Designing an antibody against riboflavin kinase from Staphylothermus marinus

The chemical problem at this site on Staphylothermus marinus riboflavin kinase is that greasy and charged groups sit close together. Hydrophobic side chains lie among lysines, beside a loop rich in proline, glycine and basic residues. A binder has to cover nonpolar surface while leaving charges and exposed backbone with either water or a partner. The binding effects and structures described here are all predictions, and none has been measured.

The target sequence is: MPIKLKGKIVSGLGVGAKYVQLYRGVFNKYLGIDPYPGTLNIDIGQDFFIYTKKLKAKIIPPPRKGLGCVLAYPGILMGIKIYVIKPCITNHGRNILEIISDKNLRKTLNLKDNDIVEIIIYDEEDYSYI

The starting antibody Fv is: VH: QVQLVQSGAEVKKPGSSVKVSCKASGGTFSNYFIHWVRQAPGQGLEWMGIILPLYDTTYYNQRFKGRVTITADESTSTAYMELSSLRSEDTAVYYCARDNNPGSLDGRLDVWGQGTLVTVSS VL: DIVMTQTPLSLSVTPGQPASISCRSSQSLLDDGGDSWLHWYLQKPGQSPQLLIYEASNRASGVPDRFSGSGSGTDFTLKISRVEAEDVGVYYCMQVLELPHTFGQGTKLEIK

This is the structural model for those sequences.
């Protein structure tokens, strides 16, 4: 069952750019995207881990020694394919979702801090062209 | 020190299913990847898939194409591997193994279960 | 899937003599940092596999220093400087760069 979540856009674009660049190759290989170097962060006001047992993530191996694996949850934001990313180990209580895309989501969708958006997160990992 | 203890040997008929358990004791369970590996008699090791119990996140080797299901029960610290539509070539010893660090997918499998012989015969 | 090929598939060695096992991958096992994601396991008769060498050249805890691993990218070697009776078993290389993880066919070591 797809999950719909509302959230408020928060600052953090520069926080994620380094991680996206470190993982660019594995995101391309396993997700099929060339990610924009940054994350869109949204505050959903609740613990995302409530949903992780109901969702099927893609497992992305670490790109090099010393880095962790990443779970990627496929989704849609305003018609654009996205992924919610989470490190394989993280603390509970996280209400901030980090979102990657092949597009600069803020620029493409004219999004600003404090805007409310809805994302849809899928059980399916495969979005091939079939 | 963690140990993985598996369920006992099973004899199954073709077309049936088997569910092998792997119980962790003496250590933590839910934040480690648990791997499943099998070995047919006189043959090499074959990697089947993984689970990260904390998030119920799985990956299956496509060789088994929908016949394998890996699950976990955090309350009992037990992982399960179910193989359906059994064939004679599924006769093997089935092992569980734990990755070396929390959230690690290094494939450094330093803790192994004792193995479970599953025999598929008519 | 990355194919792992071991040579030889069988070795018979006089005690005290060296042994060498080769493992080759169909694709490079290098990560972005230049480390190779190749492990070696030993399965002694009647036992579960045990980790010997991780990341091509690092000995696992408790593994004697007569075992050494070398190589990078696609070509890897496991060496035993002086084979002992307890070294009998089947040696497997395993790539762990990507899913699915894959094993070599195994190399059976016997004492002559």
């Amino acid at each position: 069952m797809p999950i719909k979540l509302k959230g408020k856009i928060v600052s953090g674009l520069g926080v994620g750019a380094k991680y996206v660049q470190l993982y660019r190759g594995v995101f391309n290989k396993y997700l099929g995207i060339d990610p924009y170097p940054g994350t869109l962060n949204i505050d959903i006001g609740q613990d995302f881990f409530i949903y992780t047992k109901k969702l099927k993530a893609k497992i992305i191996p670490p790109p090099r020694k010393g880095l962790g694996c990443v779970l990627a949850y496929p989704g849609i934001l305003m018609g654009i394919k996205i992924y919610v990313i989470k490190p394989c180990i993280t603390n509970h209580g996280r209400n901030i979702l980090e979102i990657i895309s092949d597009k600069n989501l803020r620029k493409t969708l004219n999004l600003k801090d404090n805007d409310i958006v809805e994302i849809i997160i899928y059980d399916e990992e495969d979005y091939s062209y079939i | 020190q963690v140990q993985l203890v598996q369920s006992g040997a099973e004899v199954k008929k073709p077309g049936s299913s088997v569910k092998v358990s792997c119980k962790a004791s003496g250590g933590t369970f839910s934040n480690y990847f648990i791997h499943w590996v099998r070995q047919a008699p006189g043959q090499g090791l074959e990697w089947m898939g993984i689970i990260l119990p904390l998030y119920d996140t799985t990956y299956y080797n496509q060789r088994f194409k929908g016949r394998v299901t890996i699950t976990a029960d955090e309350s009992t610290s037990t992982a399960y591997m179910e193989l359906s539509s059994l064939r004679s070539e599924d006769t093997a010893v089935y092992y569980c193994a734990r990755d070396n660090n929390p959230g690690s997918l290094d494939g450094r499998l330093d803790v192994w279960g004792q193995g479970t012989l599953v025999t598929v015969s008519s | 899937d990355i194919v792992m090929t071991q040579t030889p598939l069988s070795l018979s060695v006089t005690p005290g003599q060296p042994a060498s096992i080769s493992c080759r991958s169909s694709q490079s096992l290098l990560d972005d940092g230049g480390d190779s994601w190749l492990h070696w396991y030993l399965q002694k008769p009647g036992q579960s596999p045990q980790l010997l060498i991780y990341e091509a050249s690092n000995r696992a805890s408790g593994v004697p220093d007569r075992f050494s691993g070398s190589g990078s990218g696609t070509d890897f070697t496991l060496k035993i400087s002086r084979v002992e009776a307890e070294d009998v078993g089947v040696y497997y290389c395993m790539q762990v760069l990507e899913l699915p993880h894959t094993f070599g066919q195994g190399t059976k070591l016997e004492i002559k």

Binder residues carry HC for the heavy chain or LC for the light chain, and all others belong to the target. Numbering runs sequentially along each chain and follows no antibody scheme. Each design is made from the incumbent, the best design so far, and compared with it.

In the starting model, HC F33 rests against target I59, C69 and C88, HC Y55 against F49 and L71, and HC T57 against I59. LC D31, LC D32, LC D35, LC W37 and LC E55 gather around the target loop from P63 to K65. Salt bridges join HC E74 to target K53, LC E55 to K65, and LC E98 to K29.

The first design combines HC P to F at position 102, HC L to V at position 105, LC D to W at position 35 and LC E to L at position 98. It is predicted to bind far more weakly. The original residues meet target I89, C69, K65 and K29, respectively, while their replacements cannot be placed reliably. Removing acids beside lysines is a plausible cost, but no single swap can be blamed.

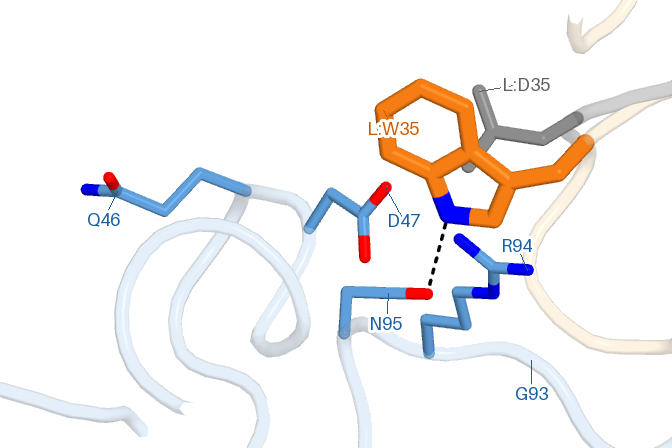
LC D to W at position 35, with the old binder laid onto the new pose, shows the old side chain in gray, the new one in orange and target Q46, D47, G93, R94 and N95 in blue. Here and below, any dashes link polar atoms that lie close in one sampled model; a bond that most other predictions lack is treated as absent in the text.

Next come HC L to F at position 52, LC G to N at position 33, LC W to Y at position 37 and LC A to V at position 56. The set is computed to be strongly unfavorable. Beforehand, LC W37 lies against target K65, HC L52 and LC G33 graze C88 and R64, and LC A56 has no lasting contact. The new complex is too uncertain to reveal what goes amiss.

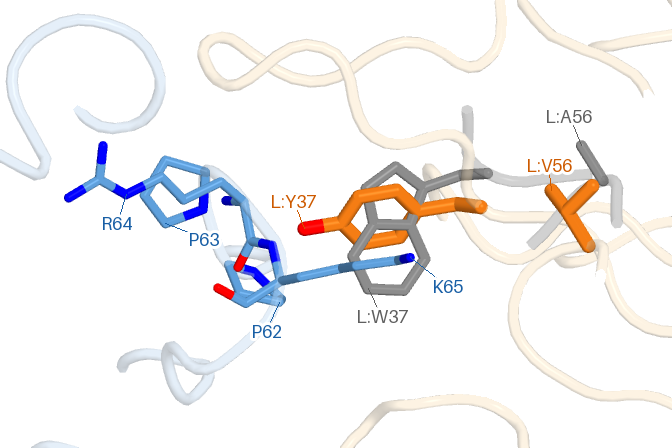
LC W to Y at position 37 and LC A to V at position 56 appear with target P62, P63, R64 and K65.

Another design takes HC T to S at position 28, HC N to D at position 31, LC W to R at position 37 and LC E to D at position 98. It is predicted to bind slightly more tightly and becomes the incumbent. In CDR-L3, the shorter LC D98 keeps the salt bridge to target K29 and adds a hydrogen bond to Y30. LC R37 gives up the tryptophan's packing on K65 and only brushes P62, and neither new CDR-H1 residue holds a contact. The added bond may help, though all four swaps go forward with the credit undivided.

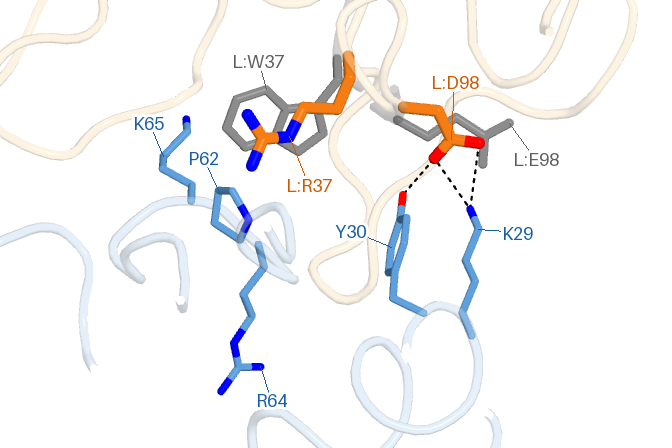
LC E to D at position 98 and LC W to R at position 37 appear with target K29, Y30, P62, R64 and K65.

Changing HC N to S at position 100 leaves predicted binding about the same. Neither side chain at this CDR-H3 position engages the target steadily. Contacts shift elsewhere without a net benefit, and the swap is dropped.

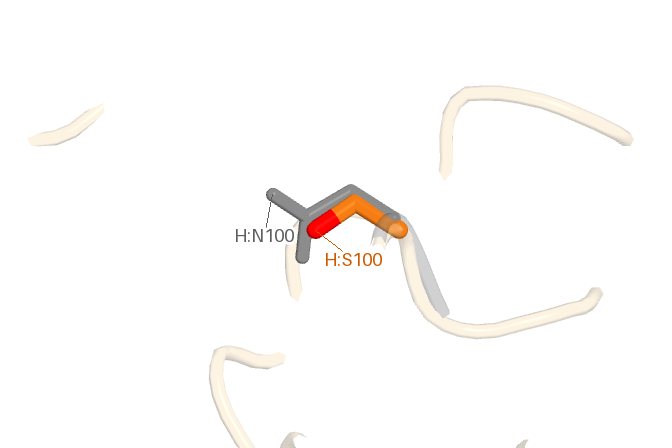
HC N to S at position 100 is shown with no target residue near enough to draw.

A design with HC P to L at position 102, HC G to I at position 103, LC D to Y at position 32 and LC D to E at position 35 is predicted to bind much more weakly. In the incumbent, LC D32 lies against target P63 and shares a backbone hydrogen bond with it, while the other three make only glancing contact. No dependable pose emerges afterward. Replacing neighboring proline and glycine could reshape CDR-H3, but the CDR-L1 swaps may matter as much.

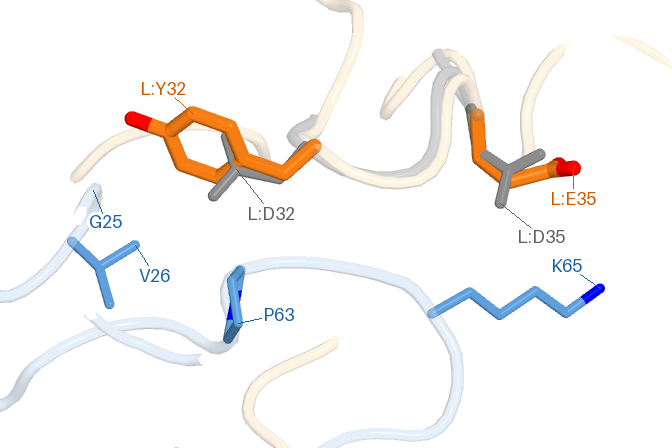
LC D to Y at position 32 and LC D to E at position 35 appear with target G25, V26, P63 and K65.

Reverting LC R to W at position 37 is computed to be roughly neutral. This framework tryptophan regains its contact with target K65, while LC D31 and LC D32 lose their packing against P63. Arginine stays, although this result suggests it is not the main source of the earlier gain.

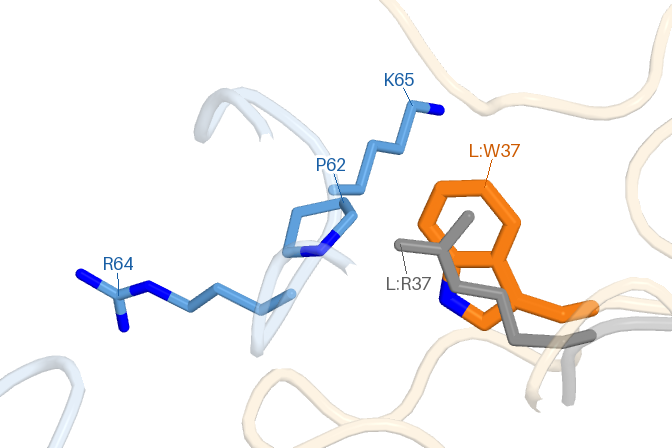
LC R to W at position 37 is shown beside target P62, R64 and K65.

With HC Y to L at position 55, in CDR-H2, predicted binding hardly changes. Leucine still covers target F49 and L71 but loses the tyrosine's contact with K86. Hydrophobic coverage therefore seems to matter more here than the ring or its hydroxyl. The incumbent keeps tyrosine.

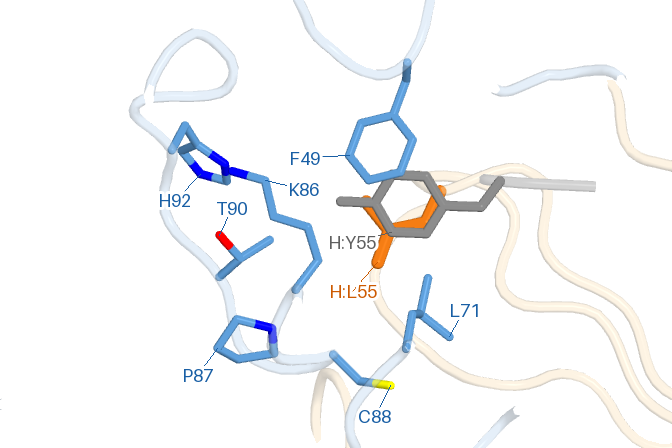
HC Y to L at position 55 is shown among target F49, L71, K86, P87, C88 and T90.

Pairing HC S to K at position 104 with LC A to V at position 56 is computed to be slightly favorable, and both are carried forward. The CDR-H3 serine has no stable partner, whereas lysine hydrogen bonds to the backbone of target G66. LC D31 also recovers its bond to the K65 backbone. A long donor reaching an exposed carbonyl is a reasonable explanation, since LC V56 makes no steady contact, but the lysine is not tested alone.

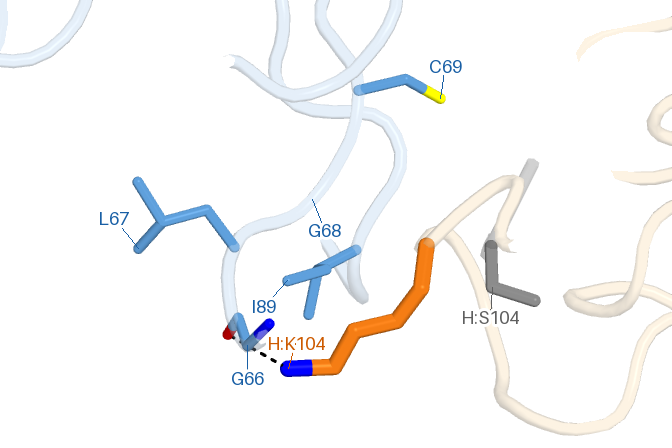
HC S to K at position 104 appears with target G66, L67, G68, C69 and I89.

Next door, HC G to K at position 103 makes essentially no difference to predicted binding and is not kept. The glycine's backbone hydrogen bond with target C69 gives way to lysine packing on C88 and I89. HC F33 and HC L52 both lose C88, so the new contact looks like a trade.

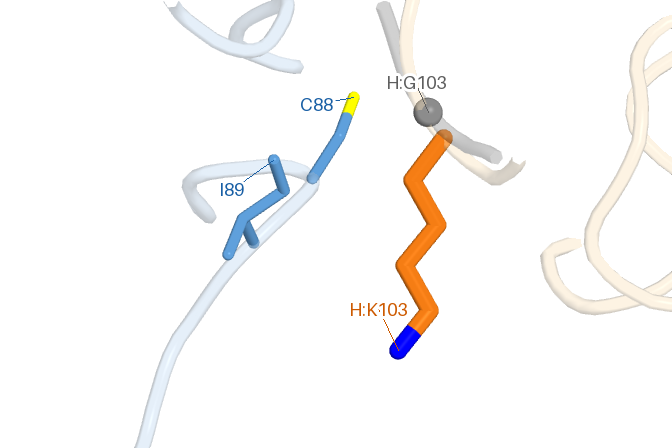
HC G to K at position 103 is drawn with target C88 and I89.

The design carrying HC P to E at position 53 and LC D to L at position 31 is predicted to bind far more weakly. The proline skims target K53, and glutamate finds no steady partner despite its complementary charge. LC L31 still lies against P63 and R64 but loses the hydrogen bond to the K65 backbone, and HC F33 comes off C69 and C88. The cost could come from loosening CDR-H2, from removing an acid beside the basic loop, or from both.

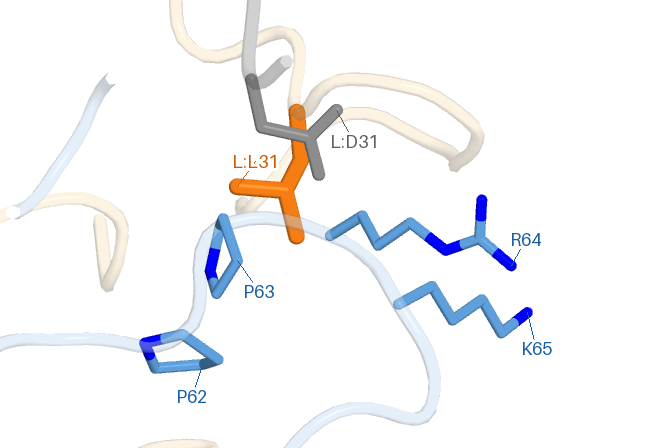
LC D to L at position 31 is shown with target P62, P63, R64 and K65.

Swapping HC Y to K at position 55 is computed to be unfavorable. Lysine reaches target F49 and L71 just as tyrosine does, although HC F33 loses C88 and HC L105 loses C69. Since leucine is tolerated here, the likely trouble is bringing a charge onto a hydrophobic patch, where it may have to shed water.

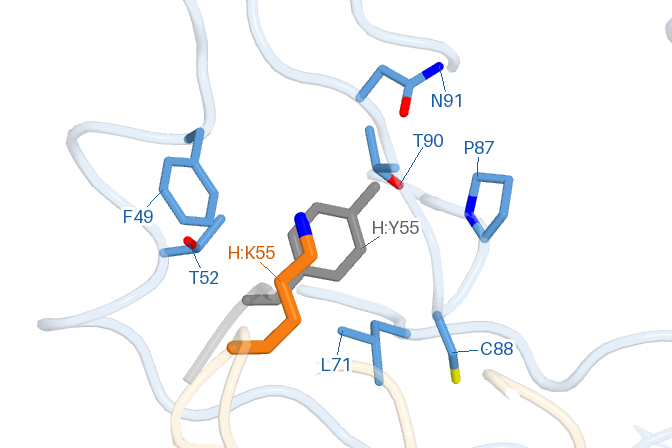
HC Y to K at position 55 appears among target F49, T52, L71, P87 and C88.

With LC R to S at position 37, the antibody is predicted to bind slightly more weakly. Arginine lightly touches target P62, R64 and K65, and serine holds none of them. Given that tryptophan does about as well as arginine, reach may count for more than charge at this position.

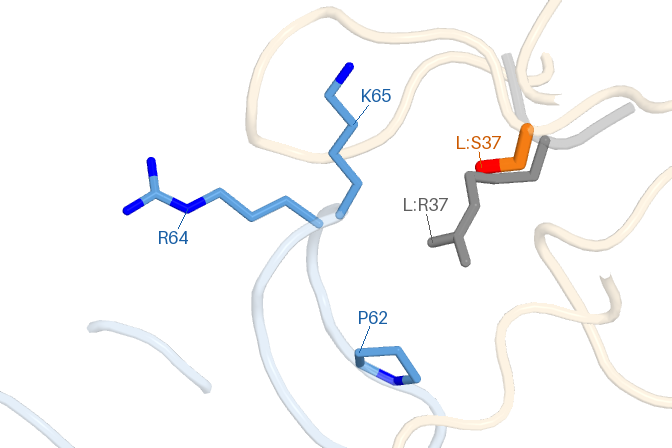
LC R to S at position 37 is drawn with target P62, R64 and K65.

Combining HC Y to H at position 55 with LC D to M at position 32 is computed to be unfavorable. Histidine retains target F49 and L71 and adds packing on C88 and a hydrogen bond to its backbone. Methionine retains the P63 interactions and reaches G25 and V26. These local gains do not explain the result. Packing lost elsewhere, a more polar residue on the hydrophobic patch or the missing acid might outweigh them.

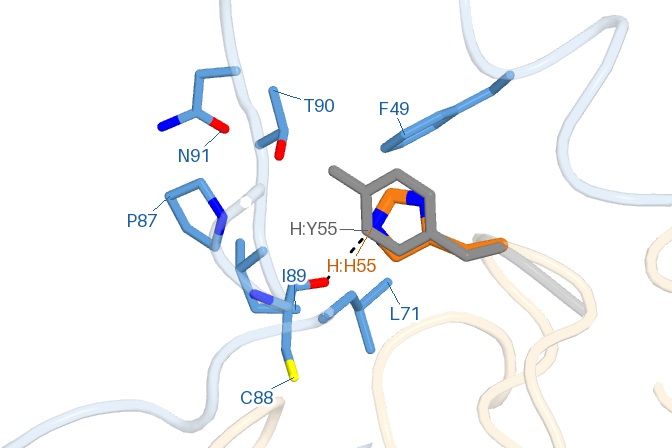
HC Y to H at position 55 is shown with target F49, L71 and P87 through N91.

HC L to D at position 52 together with HC K to M at position 104 leaves predicted binding about level. Aspartate exchanges the leucine's contact with target C88 for packing on I89 and a hydrogen bond to its backbone. Methionine lies along G66 and L67 in place of the lysine's hydrogen bond. The swaps may each be neutral or may cancel, and neither is kept.

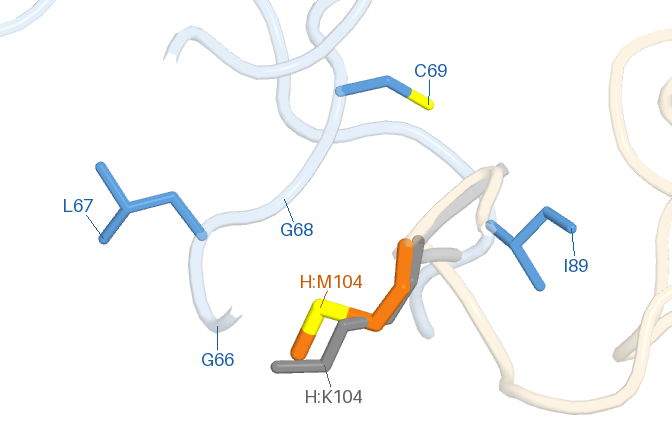
HC K to M at position 104 appears with target G66, L67, G68, C69 and I89.

The design with HC T to A at position 57 is predicted to bind far more tightly and becomes the incumbent. In CDR-H2, threonine touches target I59 and L71, while alanine touches only I59. Elsewhere, HC Y55 gains K86, HC L105 gains P61, and the LC L99 backbone hydrogen bonds to Y30 as LC D98 lets go of it. This swap stands alone, so it earns the credit. One reading is that removing a branched, hydroxyl-bearing side chain lets the antibody settle better against the hydrophobic strands.

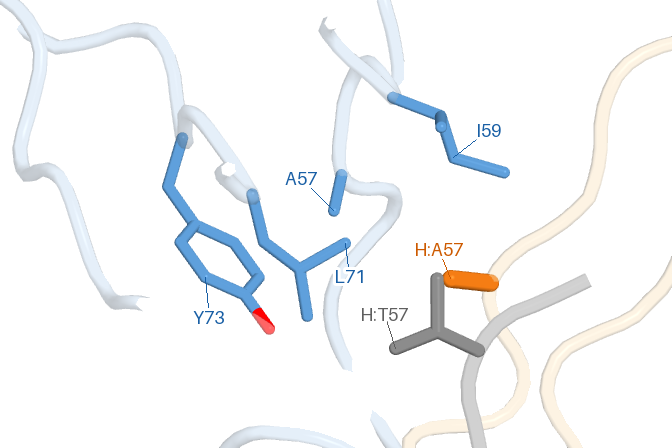
HC T to A at position 57 is shown with target A57, I59, L71 and Y73.

In CDR-L1, LC G to Y at position 33 is computed to be unfavorable. Glycine only grazes target R64, whereas tyrosine covers L22, P63 and R64 and hydrogen bonds to the L22 backbone. Meanwhile HC Y55 loses T52 and K86, and HC L105 loses P61. The ring may win its contacts by shifting the heavy chain, or the loop may need glycine's flexibility.

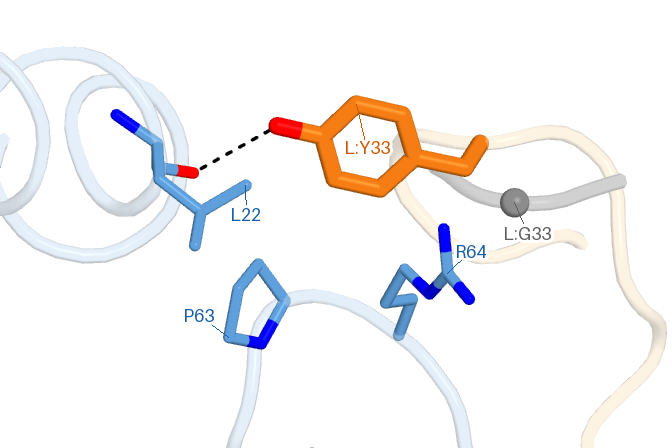
LC G to Y at position 33 is drawn with target L22, P63 and R64.

A design joining HC G to E at position 103 with LC L to F at position 99 is predicted to bind more weakly. Glutamate, like glycine, makes only marginal contact. Phenylalanine preserves the backbone bond to target Y30 and the P61 contact, and adds packing on Y30 and I59. However, HC I50 loses I59 and HC K104 loses its bond to G66. Crowding is possible, but the two swaps cannot be separated.

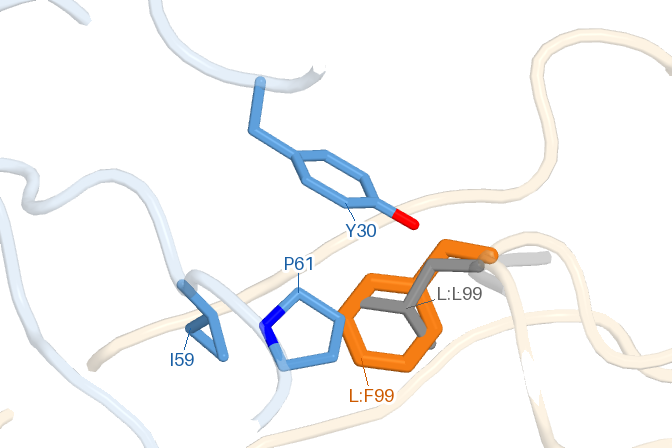
LC L to F at position 99 appears with target Y30, I59 and P61.

Shortening HC L to V at position 105 is computed to be about neutral, so leucine stays. Both side chains rest on target P61, which suggests that either aliphatic shape serves at this CDR-H3 position.

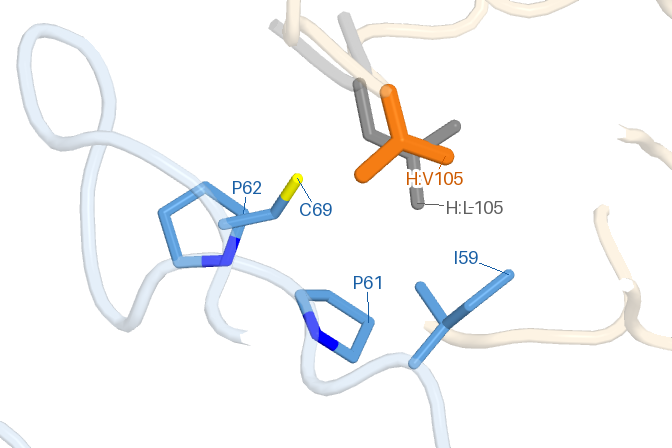
HC L to V at position 105 is shown with target I59, P61, P62 and C69.

Changing LC D to V at position 98 gives a design predicted to bind slightly more weakly. The salt bridge to target K29 disappears, leaving valine in faint contact with K29 and Y30, and neighboring LC L99 loses its backbone bond to Y30. An acid here appears to help secure this part of the interface.

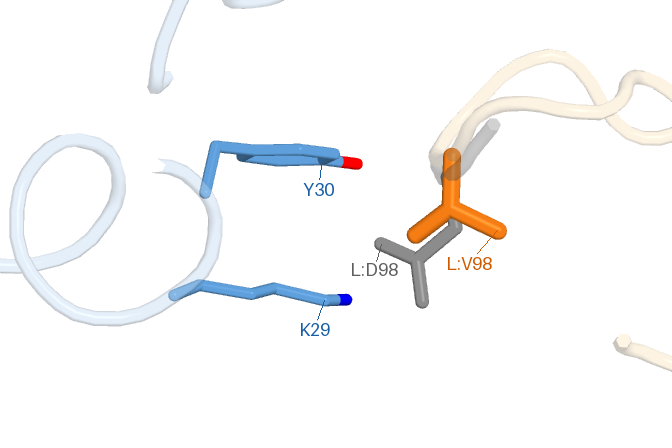
LC D to V at position 98 is drawn with target K29 and Y30.

The best design overall is the one that introduces HC T to A at position 57, and it is predicted to bind far more tightly than the start, with a confidently modelled interface. It also inherits HC S28, HC D31, HC K104, LC R37, LC V56 and LC D98.

Its sequence is: VH: QVQLVQSGAEVKKPGSSVKVSCKASGGSFSDYFIHWVRQAPGQGLEWMGIILPLYDATYYNQRFKGRVTITADESTSTAYMELSSLRSEDTAVYYCARDNNPGKLDGRLDVWGQGTLVTVSS VL: DIVMTQTPLSLSVTPGQPASISCRSSQSLLDDGGDSRLHWYLQKPGQSPQLLIYEVSNRASGVPDRFSGSGSGTDFTLKISRVEAEDVGVYYCMQVLDLPHTFGQGTKLEIK

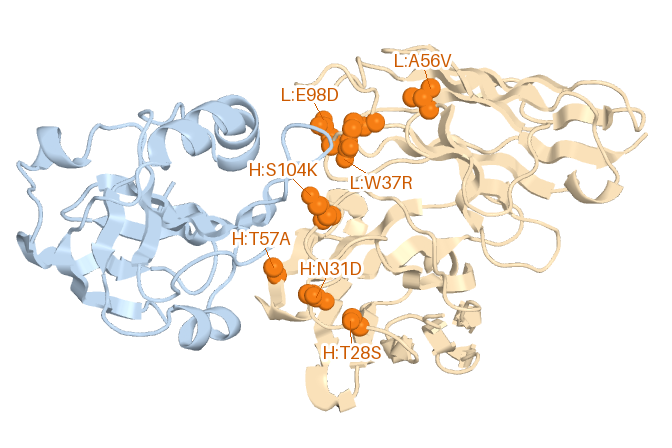
The whole final complex shows the target in pale blue and the binder in pale orange, with side chains that differ from the start as orange spheres.

For the target's hydrophobic surface, the predictions favor uncharged side chains of the appropriate size. The clearest preference is for small alanine over threonine at HC 57, which joins HC F33 and HC I50 on target I59. Tyrosine or leucine suits HC 55 over F49 and L71, and leucine or valine suits HC 105 on P61.

Around that surface, the predictions favor acids facing basic residues, along with partners for exposed backbone. The best model pairs LC D98 with target K29, HC E74 with K53 and LC E55 with K65, although the latter two are never varied. LC D31 and LC D32 hold the loop from P63 to K65, and a large residue at LC 37 does slightly better than serine. HC K104 reaches the G66 backbone, but its benefit is less certain.

The predictions argue against lysine at HC 55, tyrosine at LC 33 and, mildly, valine in place of the acid at LC 98. Replacing the CDR-L1 aspartates, HC P53 or HC P102 also looks risky, though that evidence comes only from combined swaps. Extra local contacts from a bigger side chain often come with losses elsewhere, so the modelled fit of both chains is a better guide than the contacts of any one residue.